# Side-chain swaps in a minibinder against a bacterial transposase DDE domain-containing protein

The starting design is a helical minibinder of 64 residues, modelled against a bacterial transposase DDE domain-containing protein.

Target sequence: MYLEKISFHRKKVQILTGKRDQLERMAMGRSPMVAASFMPRRLRPSGPVVYYLSASIKGESRHRYIRRGEVEHWRKRAYTWRRFMKAMALWVKVNKEIEKGLREIGRLRCEALPGGRQVRKG

Starting design: MSEKEKILKELKKLRKEVENSQLKKLIKKIIKIVKKSPDTKYFKEFLEILKRLVKRMKKRERKS

In silico complex, binder last:
Amino acid sequence: MYLEKISFHRKKVQILTGKRDQLERMAMGRSPMVAASFMPRRLRPSGPVVYYLSASIKGESRHRYIRRGEVEHWRKRAYTWRRFMKAMALWVKVNKEIEKGLREIGRLRCEALPGGRQVRKG
Amino acid sequence: MSEKEKILKELKKLRKEVENSQLKKLIKKIIKIVKKSPDTKYFKEFLEILKRLVKRMKKRERKS
Repeated sequence: MYLEKISFHRKKVQILTGKRDQLERMAMGRSPMVAASFMPRRLRPSGPVVYYLSASIKGESRHRYIRRGEVEHWRKRAYTWRRFMKAMALWVKVNKEIEKGLREIGRLRCEALPGGRQVRKG
Repeated sequence: MSEKEKILKELKKLRKEVENSQLKKLIKKIIKIVKKSPDTKYFKEFLEILKRLVKRMKKRERKS
């Protein structure tokens, strides 16, 4: 019973460690990025699409117009940033789950104090 | 100073330097993980990457 539970958590930690390695590789990519969201917007129903970069700096929203000829340049860099931030957020979550798994393995391996629950003769 | 304490000091410094709200919040979460973690090996490499990122962001913000 305890051996089966330990094996389950060990396998779970192994899988999570592989996921963490994958996320680290994604986060360490060399592609250029810009710390902003790419926002397409149509100001009028029949008008052209306008593109902005949007970021929160010191809690304030900032928007910057993208020139039409630069749209793909900034879209790729903003999407790379978006993937980077998602990978880092998942990395945080995976690390928490690894910690939980390791803690549970440690708890299950821990031997109870002699005499069951307490020492009455000592 | 322990390796863990050195990494935490550098992360706290980076968090103060970062003005982008999303990255600032992420660094705060990373600090919490490092405090609880018995192993700091991966965090040294991540720290160097974060330093380079923050340095590049500061140059772009000044020129904008």

The binder's second and third helices lie across a largely hydrophobic target surface formed by M28, W81, F84, M85, M88, W91 and V92, with the charged R20, E24 and E99 nearby. Binder E19 and S21 pair their backbones with target K58 and S56, respectively. All structures and changes in binding described here come from computation, not measurement.

## I33->A and E45->K

Binder I33, in helix 2, rests against target V92 and N95, while E45, in helix 3, touches target M28. The prediction for the pair is a probable improvement, and this mutant becomes the running best.

A33 only grazes V92, but K45 forms a salt bridge with target E24, and binder S37 gains a hydrogen bond to target E99. Replacing an acid with a base near E24 plausibly helps, although neither swap is tested alone.

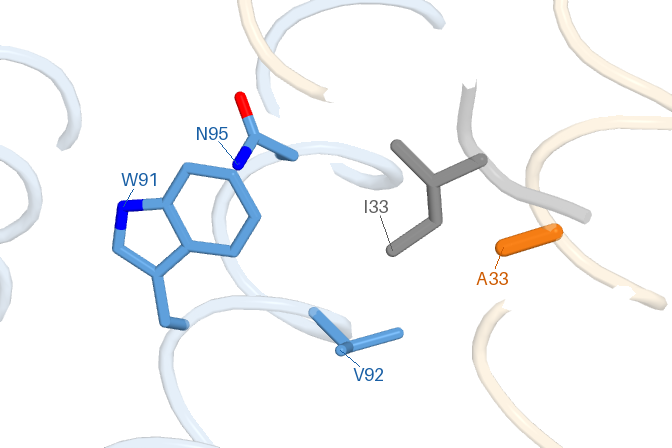
I33->A beside target W91, V92 and N95, with the old side chain gray, the new one orange and target residues blue. Here and below, any dashes link polar atoms that lie close in one sampled model; only those that persist from model to model count as bonds in the text.

## S21->N

Binder S21 opens helix 2 and hydrogen-bonds to target S56 and G59. Where S21->N is made, predicted affinity is preserved, and the running best keeps serine.

Asparagine loses the bond to G59 but retains the backbone pairing and a further bond with S56, which may be enough to hold this segment.

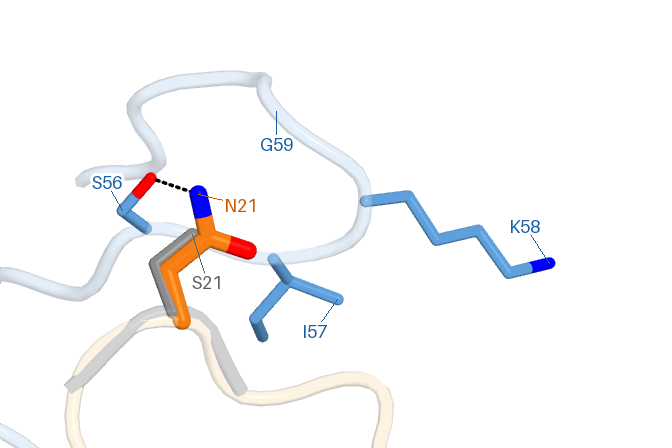
S21->N beside target S56, I57, K58 and G59.

## Q22->D and L23->F

In helix 2, binder Q22 hydrogen-bonds to target W81 and leans on M85, which binder L23 just brushes. For this mutant, computed affinity stays level with the running best, so neither swap is kept.

D22 loses the bond and most of its contact with M85, while F23 meets W81. Binder S37 also loses its bond to target E99. The new aromatic contact may offset these losses, or they may matter little.

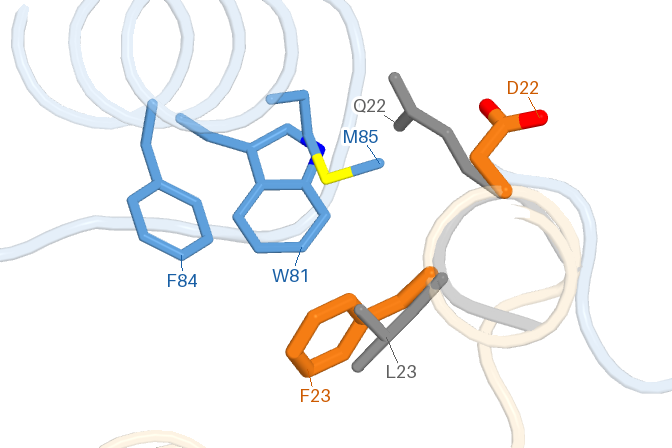
Q22->D and L23->F beside target W81, F84 and M85.

## S21->W and I30->L

Binder S21 bonds to target S56 and G59, and I30, further along helix 2, scarcely reaches target V92. In the model, this mutant seems to bind less strongly than the running best, and it is set aside.

W21 keeps the backbone pairing with S56 but loses serine's other hydrogen bonds, while L30 settles against target W91. A bulky ring in a small polar site is a likely cause, though the leucine could contribute.

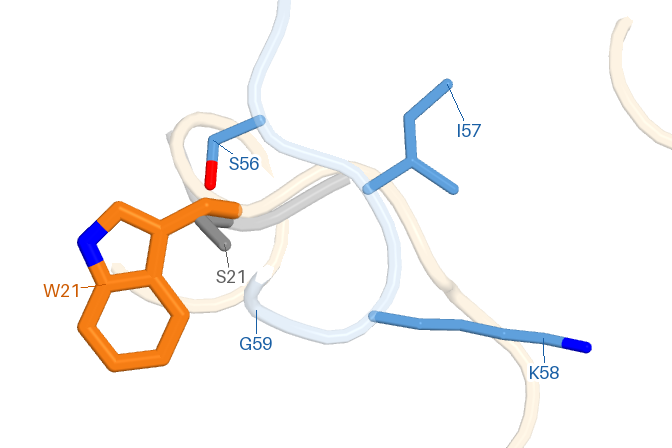
S21->W beside target S56, I57, K58 and G59.

## L23->Q

Binder L23, early in helix 2, makes only glancing contact with target M85. The prediction for L23->Q is a probable impairment, and a large one, so leucine stays.

The mutant cannot be placed on the target with any confidence. So light a contact does not explain this; perhaps a hydrophobic residue here, whether leucine or phenylalanine, helps seat the helix.

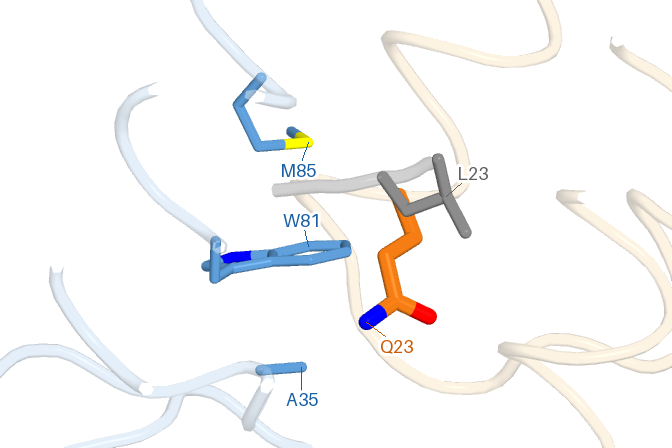
L23->Q with target A35, W81 and M85.

## F43->Y

Binder F43, in helix 3, lies against target W91. Where F43->Y is made, predicted affinity climbs sharply, and the mutant becomes the running best.

Tyrosine keeps the contact with W91 and adds a hydrogen bond to target N95. An aromatic ring with a polar tip appears to suit this border of the hydrophobic surface, although that bond need not account for the whole gain.

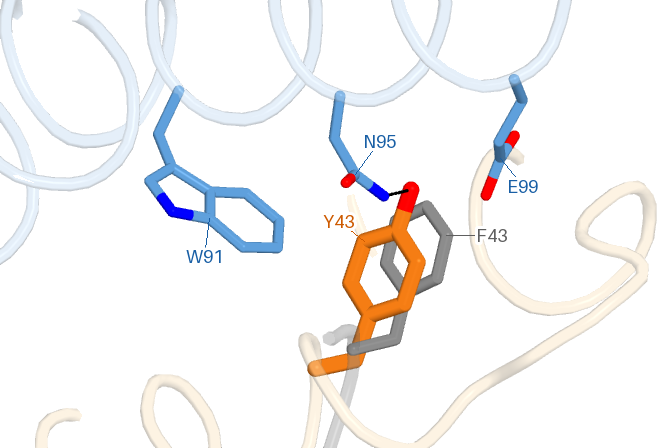
F43->Y beside target W91, N95 and E99.

## L26->K

Binder L26, in helix 2, nestles among target M85, M88 and A89. For the L26->K mutant, computed affinity falls relative to the running best, which keeps leucine.

Lysine still reaches both methionines but loses A89, and binder F46 parts from target E24. Placing a charge in this nonpolar patch is probably costly.

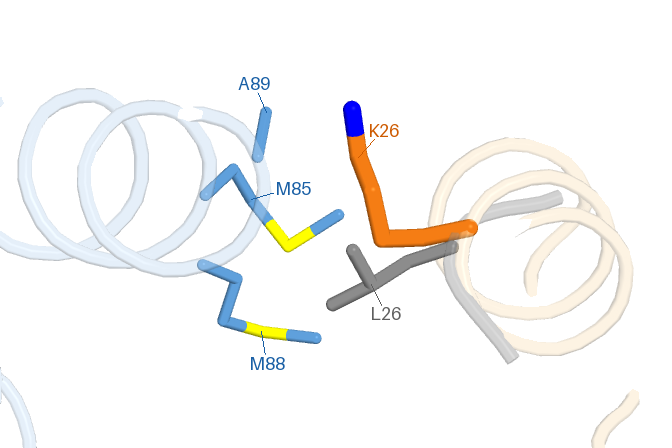
L26->K beside target M85, M88 and A89.

## L26->E and L50->W

Binder L26 contacts target M85, M88 and A89, and L50 meets the same M88 from helix 3. This mutant is expected to bind less strongly than the running best and is not carried forward.

E26 touches only M85, while W50 spans both methionines. The result fits the idea that position 26 tolerates neither charge, though the tryptophan's effect cannot be separated.

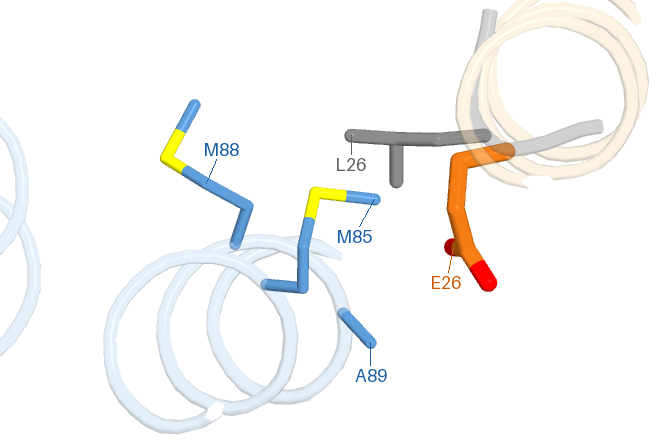
L26->E beside target M85, M88 and A89.

## Q22->V and L26->K

Binder Q22 contacts target W81 and M85, one helical turn from L26 on target M85, M88 and A89. A large impairment is predicted, and both swaps are dropped.

V22 loses the bond to W81 and only skims M85, while K26 retains M85 alone. The drop exceeds that for L26->K by itself, suggesting that valine adds a cost. Since aspartate lost the same bond without evident harm, valine's branched shape, less suited to helices, may be responsible.

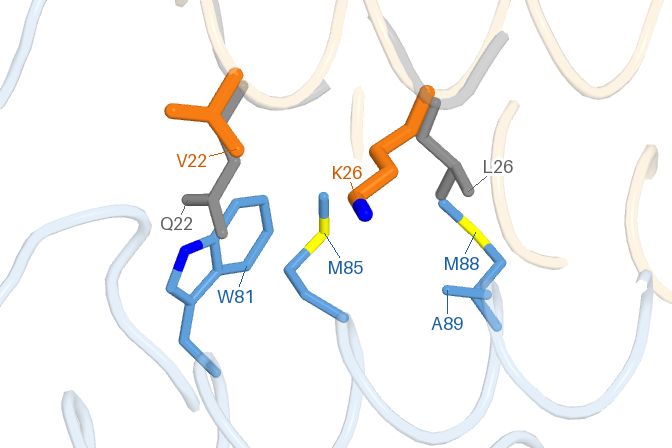
Q22->V and L26->K beside target W81, M85, M88 and A89.

## S37->K and Y43->L

Binder S37, in the loop between helices 2 and 3, bonds to target E99, while Y43 engages target W91 and N95. Where both swaps are made, modelled affinity drops steeply, and the running best stands.

K37 hardly reaches E99 despite their opposite charges, and L43 has no lasting contact with the target. Binder P38, Y42 and I49 also lose contacts. Given the effect of F43->Y, removing the tyrosine is the likelier cause, but it is not isolated here.

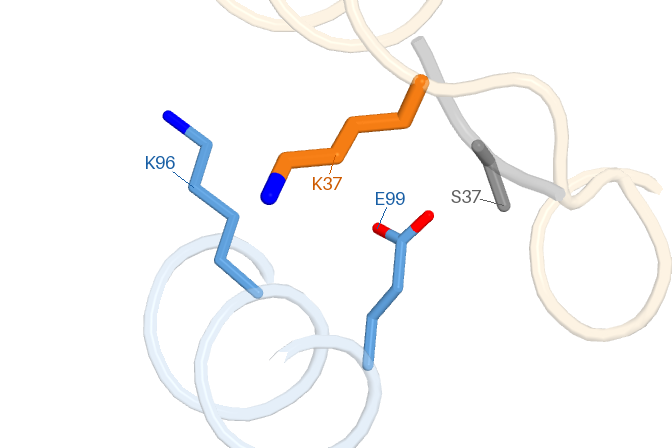
S37->K beside target K96 and E99.

## I49->K and L53->V

In helix 3, binder I49 sits against target M28 and F84, and L53 against target W81 and F84. For this mutant, predicted affinity rises, and it becomes the running best.

Both new residues keep those partners. K49 adds a hydrogen bond to the backbone of target G29, and binder F46 gains contact with M28. Lysine may fit because its hydrocarbon stem preserves the packing while its amine finds a polar partner, though valine could share the credit.

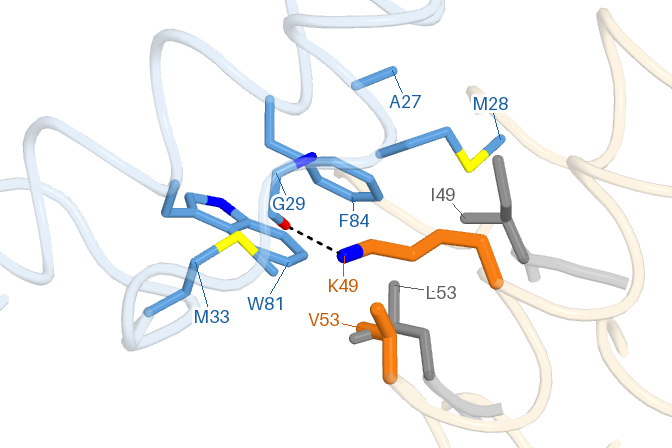
I49->K and L53->V beside target M28, G29, W81 and F84.

## Y42->L

Binder Y42, in helix 3, touches target R20 and W91. In the model, the Y42->L mutant seems to bind about as strongly as the running best, so tyrosine remains.

Leucine keeps W91 and gives up R20, suggesting that neither the ring nor the arginine contact is essential.

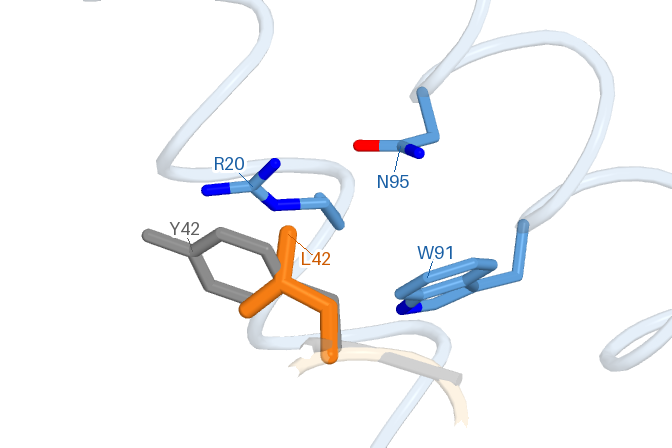
Y42->L beside target R20, W91 and N95.

## Q22->S and F46->A

Binder Q22 meets target W81 and M85, while F46, in helix 3, spreads across target E24, M28, M88 and W91. The prediction is a probable wash, and neither swap is adopted.

S22 only brushes M85, and A46 retains just W91. Binder Y43 gains packing against target N95, but L23, L26 and Y42 lose contacts. The contacts do not explain why so much loss is tolerated.

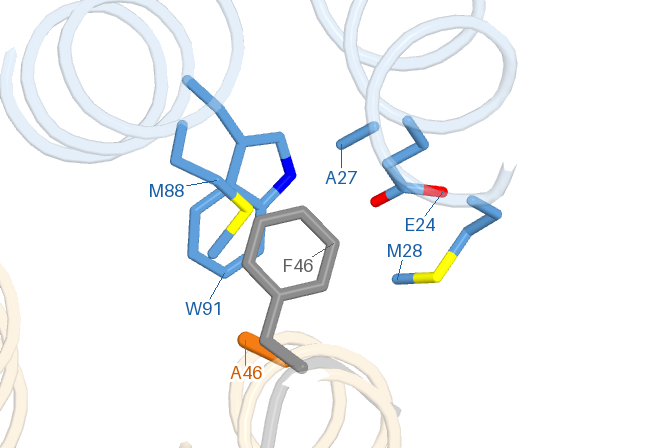
F46->A beside target E24, M28, M88 and W91.

## Q22->S and D39->Y

Binder Q22 bonds to target W81 and rests on M85, whereas the loop residue D39 only grazes target E99. Where these swaps are made, computed affinity is preserved, leaving the running best unchanged.

S22 again loses the bond, and Y39 remains at the fringe of E99. The bond to W81 thus appears dispensable.

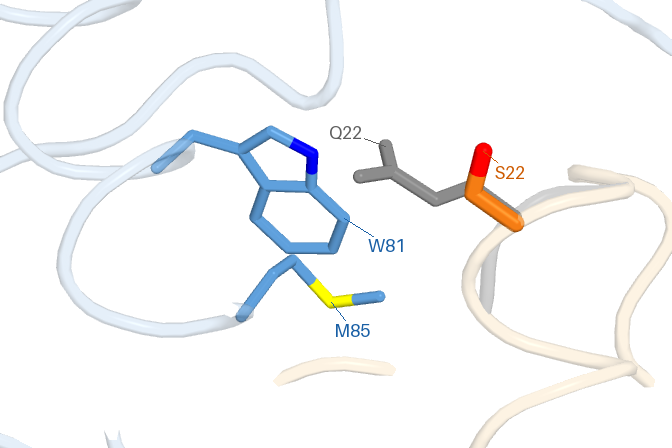
Q22->S beside target W81 and M85.

## D39->Y and F46->A

Binder D39 lightly touches target E99, and F46 covers target E24, M28, M88 and W91. For this mutant, predicted affinity stays level, and the running best is retained.

Y39 now lies against target E99 and L102, while A46 keeps only W91. Binder Y43 loses its bond to target N95. The new loop contacts may compensate, or that bond may be only part of what Y43 offers.

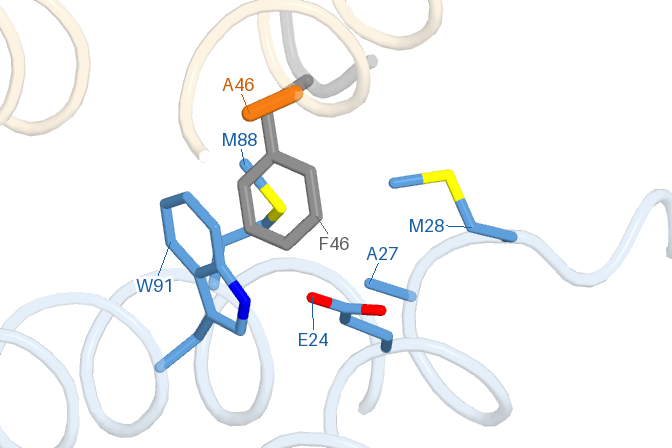
F46->A with target E24, A27, M28, M88 and W91.

## D39->Y

Binder D39, at the edge of target E99, is here swapped alone. The D39->Y mutant is expected to bind about as strongly as the running best and is not kept.

Tyrosine makes the same marginal contact, suggesting that this loop position contributes little.

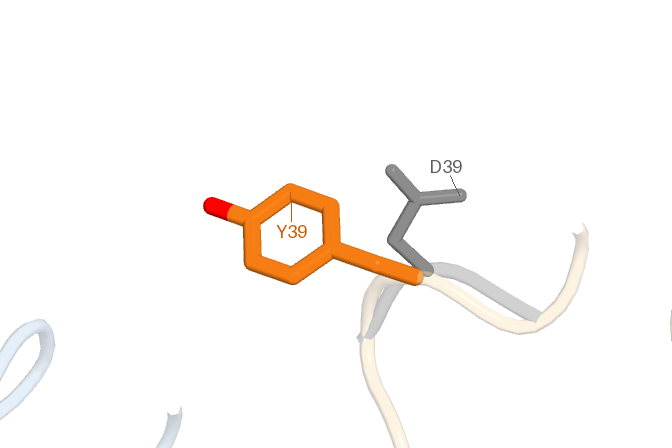
D39->Y, with no target residue close enough to be drawn.

## The resulting design and the target's preferences

The best design overall carries I33->A, F43->Y, E45->K, I49->K and L53->V. It is predicted to bind far better than the start, and its interface is modelled with confidence.

Final design: MSEKEKILKELKKLRKEVENSQLKKLIKKIIKAVKKSPDTKYYKKFLEKLKRVVKRMKKRERKS

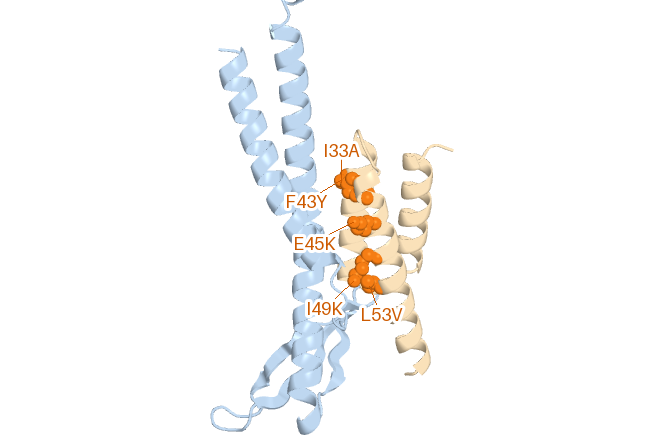
The whole final complex, with the target pale blue, the binder pale orange and side chains that differ from the start as orange spheres.

The predictions favor hydrophobic residues at binder positions 23 and 26, facing target W81, M85, M88 and A89, and tyrosine at 43 against target W91 and N95. A small polar residue suits position 21, where the backbone pairs with target S56. Lysines are favored at 45 and 49, reaching target E24 and the G29 backbone, although their gains come jointly with alanine at 33 and valine at 53, respectively.

Binder positions 39, 42 and 46 tolerate the swaps tried, and 22 accepts serine or aspartate. The predictions argue against glutamine at 23 and charge at 26 and, less directly because the swaps are paired, against tryptophan at 21, valine at 22 and loss of the aromatic ring at 43.